# Reading the interface between a minibinder and a YybH family protein

Let's begin with a phenylalanine, set in a loop with an aspartate on either side: a greasy ring between two negative charges. It belongs to our target, a YybH family protein from an unclassified Micromonospora.

Here is the target: MTSAHLREPADDVEEVAALQQEWILGWDKRENETLRPFREVFDRYYDFDAPVILYDDFDPQRRVFRAVRDYAAAFWPGFAQLRSAAHAIETPPEVIVEGNLAATRMVFIAVLAQPDGTVVATRATNSQVWRRIDGMGWRIVRDHTSVDAITVDEAMAVFPAQG

And here is our starting minibinder, 84 residues long: DEELERLFGLDDDDDDSEDSRRKRETYKELKKAVEEFKAKGGSTVREFRKIAAKHYAKLEKKHGSIYFFPFFFMLLKMIKFLFR

Structure prediction before any mutation:
């Protein structure tokens, strides 16, 4: 569908908020799922040829990644070894758009399981900067994710009720 | 230390799986981080994470990033244990 009107700031807020939520849910892994390559899953969220600044407390080495390929290489092989990963959004994205830049803040829950069934649950404060790039749309250029451990019971309270 | 081994599921010495081997190697390295943290008189999660980061870097250099989540899991549980 082609838009026939000029873009409004509220349209960009809604678009970036939806993209950030889709982005974190792209980190879901069902049990026994063979993961696609990182780029196949996340190509629409990054410009792999552009510099970035990505920090994520999940990284035990606490690195700042300046290229998406380095971020992917650090995370994806280990992530593929997980039994499962499930994410839930606790606080939906709060988005400020100024022209071609958007700043966001979201709080999400991650429940991760190793092959032996060992589980950890975390609450993450996720702040991102997105840039709208001609011909590509909105892409993540900065990320800071802080992570706290929580109990599984606390985490499961955020997931939708199973009905 | 038996409490820690139970916490991390390391009390079955007969398990030779690759997952079990990675957990045992991760525990050995994380334990060195705890010893270094205590020797330096550390008191905060931030200080412990900084030391633990150096120890994870050793595992990643030697074995690649397949140790990422085994280390992360134990790191979080060790933090909960040390700072409760």
């Amino acid at each position: 569908m082609t838009s026939a009107h000029l873009r409004e700031p509220a349209d960009d807020v809604e678009e970036v908020a939806a993209l950030q939520q889709e982005w974190i849910l792209g980190w879901d892994k069902r049990e026994n799922e063979t993961l696609r390559p990182f780029r196949e899953v996340f190509d629409r969220y990054y410009d792999f040829d552009a510099p970035v600044i990505l920090y994520d407390d999940f990284d035990p080495q606490r690195r700042v990644f300046r290229a998406v390929r380095d971020y992917a290489a650090a995370f994806w092989p280990g992530f593929a070894q997980l039994r499962s990963a499930a994410h839930a959004i606790e606080t939906p994205p709060e988005v400020i758009v100024e022209g071609n830049l958007a700043a966001t803040r979201m709080v999400f829950i991650a429940v991760l399981a190793q092959p032996d069934g060992t589980v950890v649950a975390t609450r993450a404060t996720n702040s991102q900067v997105w840039r709208r790039i001609d011909g590509m749309g909105w892409r993540i250029v900065r990320d800071h994710t802080s992570v706290d451990a929580i109990t599984v019971d606390e985490a499961m309270a955020v997931f939708p009720a199973q009905g | 230390d038996e409490e820690l081994e139970r916490l991390f599921g390391l009390d079955d010495d007969d398990d030779d799986s690759e997952d079990s081997r990675r957990k045992r190697e991760t525990y050995k390295e994380l334990k060195k981080a705890v010893e270094e943290f205590k020797a330096k008189g550390g008191s905060t999660v931030r200080e412990f994470r900084k030391i633990a980061a150096k120890h994870y870097a050793k595992l990643e250099k030697k074995h690649g990033s397949i140790y990422f989540f085994p280390f992360f899991f134990m790191l979080l549980k060790m933090i909960k244990f040390l700072f409760r």

The binder's third helix lies along the target loop from Asp57 to Arg63. Its fourth brings phenylalanines to the target's Phe58 and nearby hydrophobic residues, and its second reaches the target's Pro115 and Asp116.

Every structure and outcome you'll meet is computed, so treat each as plausible but untested by experiment. We compare each variant with the best design so far, which I'll call the reference.

## Around the rim

We start with tyrosine in place of Lys23, histidine in place of Ala53, tyrosine in place of Glu60 and valine in place of Ser65. On the target, the lysine pairs with Asp116, the alanine rests against Gln61, the glutamate pairs with Arg63, and the serine hydrogen-bonds to the backbone of Ala73. Here is the call: predicted binding is sharply down. The model cannot place this binder reliably. Lost salt bridges or added bulk could be responsible, but we can't single out a swap.

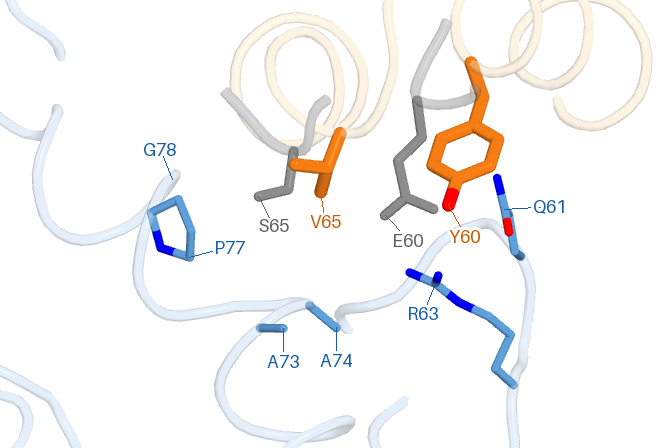
Valine in place of Ser65 and tyrosine in place of Glu60, with old side chains gray, new ones orange, and target residues, including Gln61, Arg63 and Ala73, blue. Dashes in these pictures mark polar contacts in a single prediction; a bond that most other predictions lack is treated as absent in the text.

Next is glutamine in place of Arg22, a second-helix residue that just grazes the target's Gln81. This variant is predicted to roughly match the reference in binding. The glutamine makes no lasting contact, and the arginine probably had little to lose. We keep the reference.

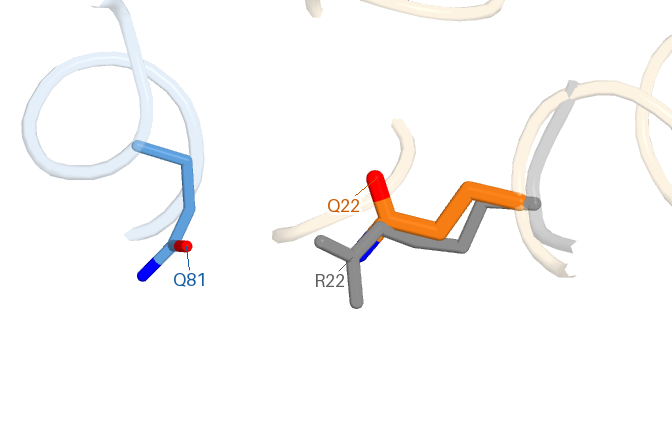
Glutamine in place of Arg22, beside the target's Gln81.

Now try serine in place of Ala53, where the third helix meets the target's Gln61. From what the model says, this likely diminishes binding. The serine keeps that contact and adds a hydrogen bond to the backbone of Gln61, but the binder's Arg49 loses its salt bridge to the target's Asp57. A small addition here may disturb a more valuable interaction nearby.

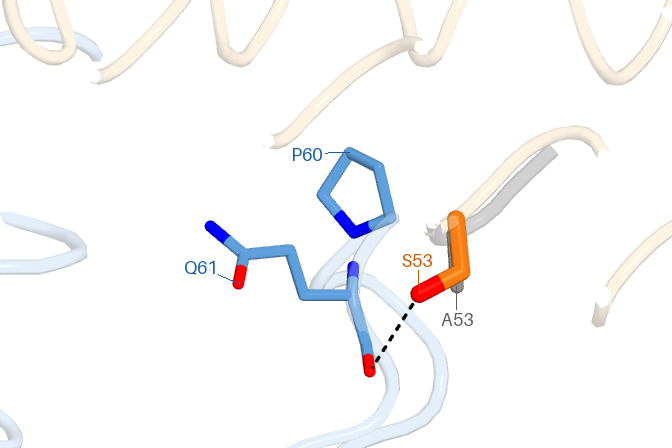
Serine in place of Ala53, with the target's Pro60 and Gln61.

On the fourth helix, we put glutamate in place of Lys77, which only brushes the target's Thr118. The expected outcome for binding is essentially no change. The glutamate finds no steady partner, suggesting that charge matters little this far out. The lysine stays.

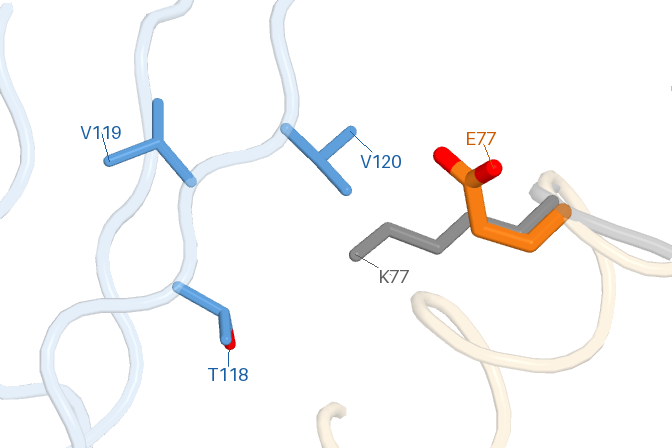
Glutamate in place of Lys77, near the target's Thr118, Val119 and Val120.

## The aspartate loop and its surroundings

Consider alanine in place of Arg49. This third-helix arginine forms a salt bridge with the target's Asp57, hydrogen-bonds to the target backbone at Asp57 and Asp59, and lies against the target's Arg62, a like charge. The model suggests that the swap greatly loosens binding, and it offers no dependable complex. A methyl group can replace none of those polar bonds, which apparently outweigh any repulsion.

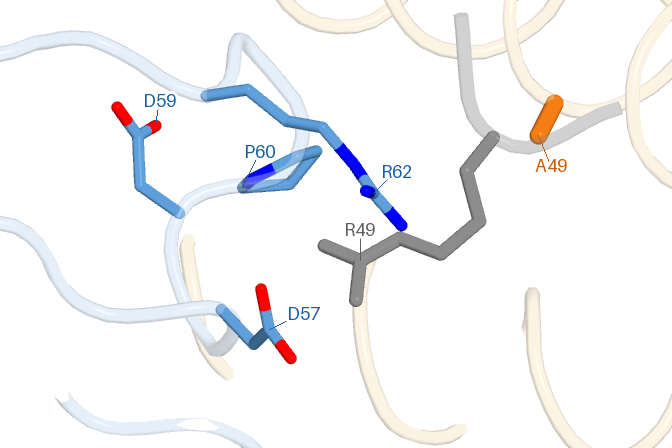
Alanine in place of Arg49, with the target's Asp57, Asp59, Pro60 and Arg62.

The next variant has tryptophan in place of Ala57, valine in place of Pro70, arginine in place of Phe73 and arginine in place of Lys77. The alanine meets the target's Gln61, while the proline and lysine skim its Gln114 and Thr118. The phenylalanine nestles among target residues including Leu82, Leu112 and Val120. The call: computed binding is far down. No trustworthy arrangement emerges. Putting a charge into that hydrophobic patch is a plausible cause, though the other swaps may contribute.

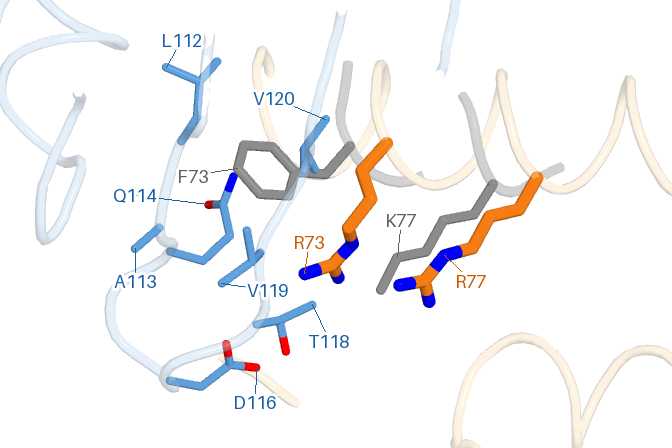
Arginine in place of both Phe73 and Lys77, with target residues including Leu112, Gln114, Thr118 and Val120.

What about isoleucine in place of Ala53, against the target's Gln61? This binder is predicted to underperform the reference by a wide margin. Its position on the target is uncertain, but taken with the serine result, it suggests there is little room for anything beyond a methyl group.

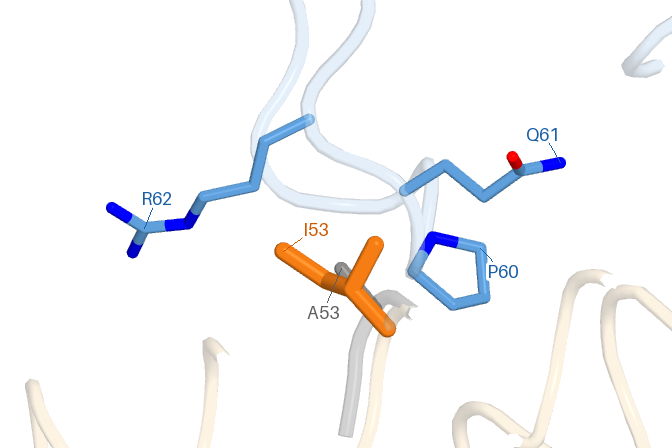
Isoleucine in place of Ala53, with the target's Pro60, Gln61 and Arg62.

Now we have asparagine in place of Arg49, the arginine bonded to the target's Asp57 and Asp59. By the model's account, this likely diminishes binding severely. The asparagine holds no steady contact. The binder's Glu60 gains a hydrogen bond to the target's Gln61, but the binder's Ala53 and Phe68 come away from the target's Gln61 and Ala74, respectively. Polarity alone seems insufficient without arginine's reach and charge.

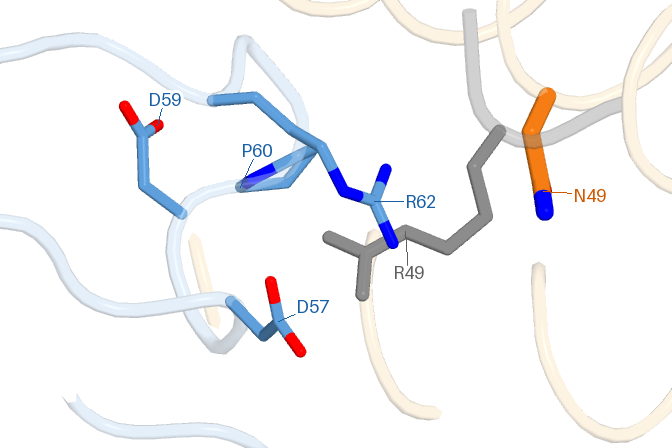
Asparagine in place of Arg49, with the target's Asp57, Asp59, Pro60 and Arg62.

Out in a binder loop, we put leucine in place of Gly42, which has no regular contact with the target. The predicted outcome is about the same binding. Leucine doesn't engage the target either, presumably because it is too far away, and we don't carry it forward.

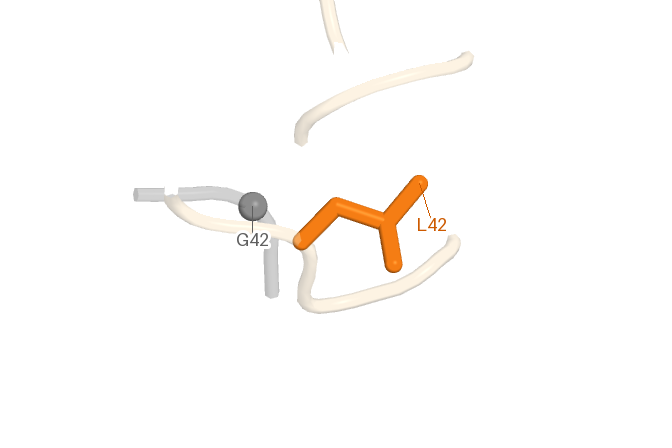
Leucine in place of Gly42, with no target residue near enough to draw.

Then comes glycine in place of Arg49, again the partner of the target's Asp57 and Asp59. The modelling suggests much looser binding than the reference, with no settled placement. Glycine may also destabilize the helix, but alanine and asparagine fare badly too, so the simplest reading is that the arginine's bonds are missed.

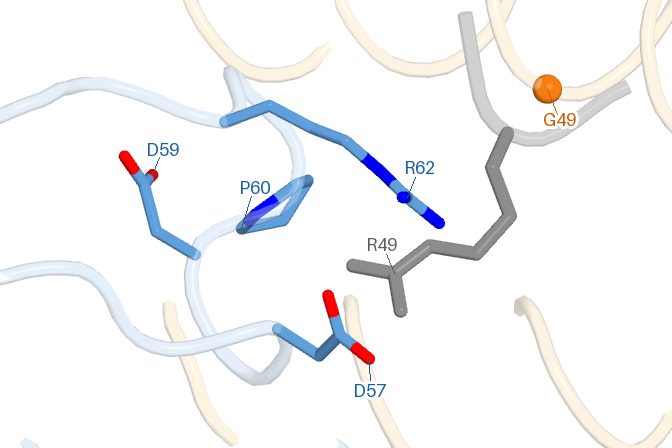
Glycine in place of Arg49, with the target's Asp57, Asp59, Pro60 and Arg62.

## The aromatic contacts

Still working from the starting design, we try phenylalanine in place of Tyr56, a third-helix ring lying against the target's Pro60 and Gln61. Here is the call: predicted binding is up. The ring keeps its contact with Pro60, while Gln61 now hydrogen-bonds to the binder's Glu60. The binder's Ser65, meanwhile, lets go of the target's Ala73 and Ala74. Removing the hydroxyl may free the glutamine for a better partner. This variant becomes the reference.

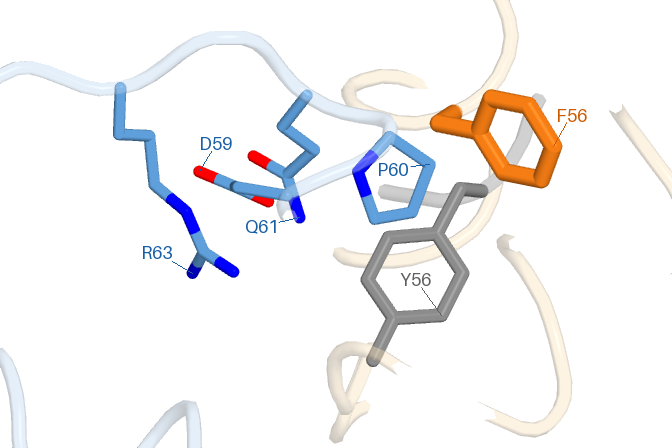
Phenylalanine in place of Tyr56, with the target's Asp59, Pro60, Gln61 and Arg63.

To that we add glycine in place of Ala57, serine in place of Glu60, histidine in place of Phe69 and tyrosine in place of Phe72. On the target, the alanine grazes Gln61, and the glutamate bonds to Gln61 and Arg63. The binder's Phe69 covers the target's Gly78, Phe79, Leu82 and Leu112, and its Phe72 meets the target's Phe58 and Thr122. This binder is expected to fall far short of the reference. Its contacts are too uncertain to read. A polar histidine may suit the greasy patch poorly, and serine probably cannot replace the glutamate's bonds, but these effects aren't separated.

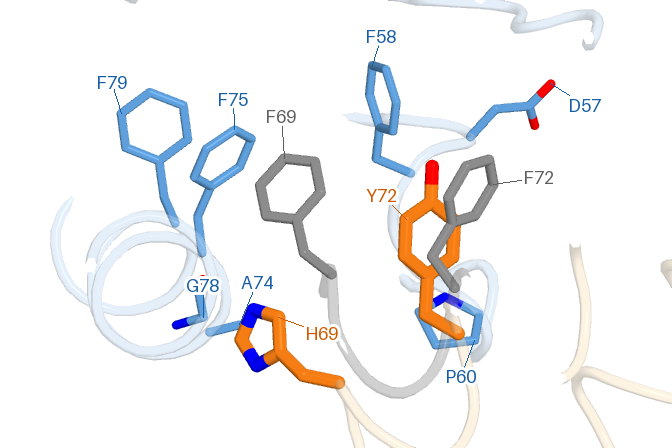
Histidine in place of Phe69 and tyrosine in place of Phe72, laid onto the earlier design's pose, with target residues including Phe58, Gly78 and Phe79.

Now take glycine in place of Ala53, tyrosine in place of Phe56, glycine in place of Ser65 and arginine in place of Phe72. In the reference, the alanine touches the target's Gln61 and Arg62, and the serine has no steady partner. The first ring meets the target's Pro60, the second its Phe58 and Thr122. From what the model says, this combination likely enhances binding.

The binder's Arg72 forms a salt bridge with the target's Asp57, hydrogen-bonds to the target backbone at Asp57 and Phe58, and lies along Phe58 and Pro60. Arginine may suit this spot because it offers both a hydrocarbon stem and a charged tip. The binder's Gly65 makes a backbone-to-backbone hydrogen bond with the target's Gly78, while its Gly53 only skims the aspartate loop. Elsewhere, the binder's Phe73 reaches the target's Phe58, and the binder's Asp19 comes near the target's Asp116, a like charge. No swap earns the credit alone. All four go into the new reference, including the return to tyrosine.

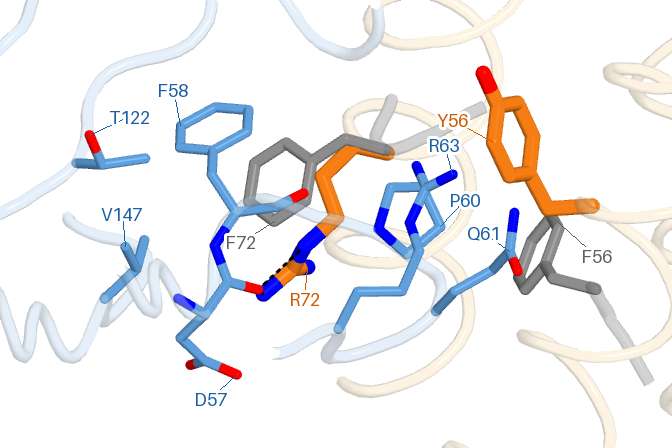
Arginine in place of Phe72 and tyrosine in place of Phe56, with target residues including Asp57, Phe58, Pro60 and Gln61.

## The second-helix edge and beyond

We put phenylalanine in place of Asp19, which rests on the target's Pro115, close to its Asp116. The computed outcome for binding is a steep decline. The ring does touch the target's Gln114, Pro115 and Asp116. But the binder's Arg72 loses its salt bridge to the target's Asp57, and the binder's Phe68 leaves the target's Ala74. Bulk at this edge may shift the binder at the expense of its central contacts, so the aspartate stays.

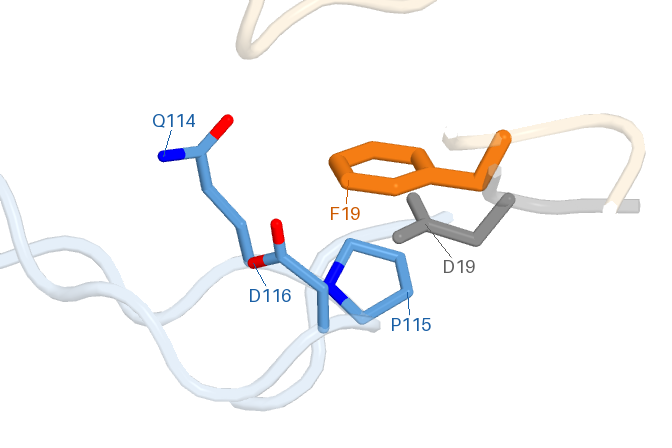
Phenylalanine in place of Asp19, with the target's Gln114, Pro115 and Asp116.

In the first helix, we try isoleucine in place of Leu7, which has no lasting target contact. The modelled complex suggests that binding hardly changes. Isoleucine also stays clear of the target, which probably explains the result, and we keep the leucine.

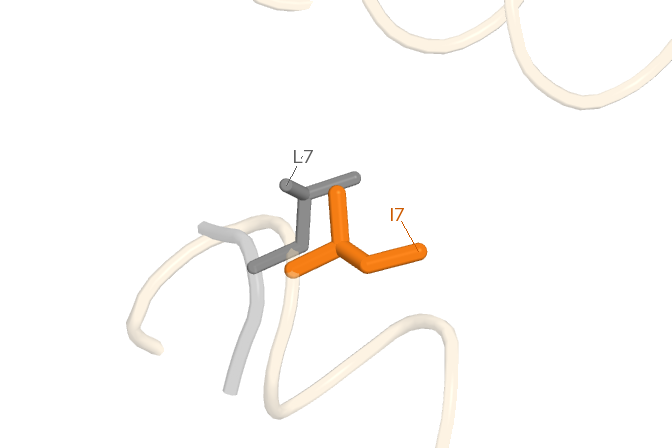
Isoleucine in place of Leu7, with no target residue near enough to draw.

## The whole interface

Our best design overall has glycine in place of Ala53, glycine in place of Ser65 and arginine in place of Phe72. It is predicted to bind better than the start, and its interface is modelled with confidence.

Here is its sequence: DEELERLFGLDDDDDDSEDSRRKRETYKELKKAVEEFKAKGGSTVREFRKIAGKHYAKLEKKHGGIYFFPFRFMLLKMIKFLFR

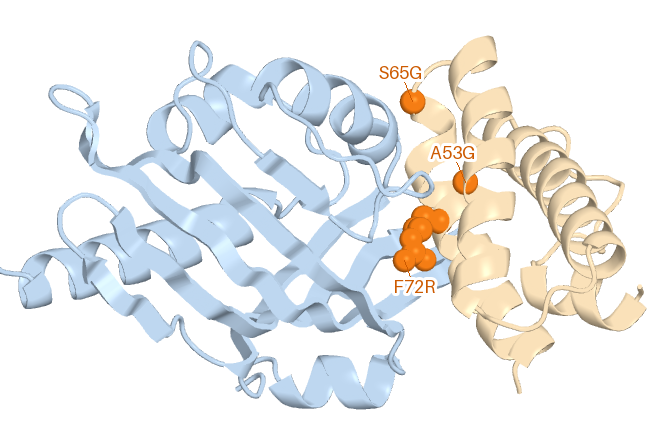
The whole final complex, with the target pale blue, the binder pale orange, and side chains that differ from the start as orange spheres.

So what does this target want? The predictions favor long, positive side chains reaching its Asp57 and the neighboring backbone. The binder's Arg49 is the clearest case, and Arg72 joins it as part of a favorable combination.

They also favor keeping the binder's Phe68, Phe69 and Phe73 over the hydrophobic surface around the target's Phe58, Leu82 and Leu112, although that advice rests on contacts and grouped swaps. At binder position 56, they favor an aromatic ring against the target's Pro60. Phenylalanine comes out ahead in the direct comparison, but is untested alongside Arg72. The binder's Glu60 supplies a negative partner for the target's Gln61 and Arg63, and glycine at binder position 65 appears to let the backbones meet.

Finally, the predictions favor keeping binder position 53 as small as alanine or glycine. They argue against shortening the binder's Arg49, against a bulky ring at its position 19 and, more tentatively, against polar side chains at its positions 69 and 73.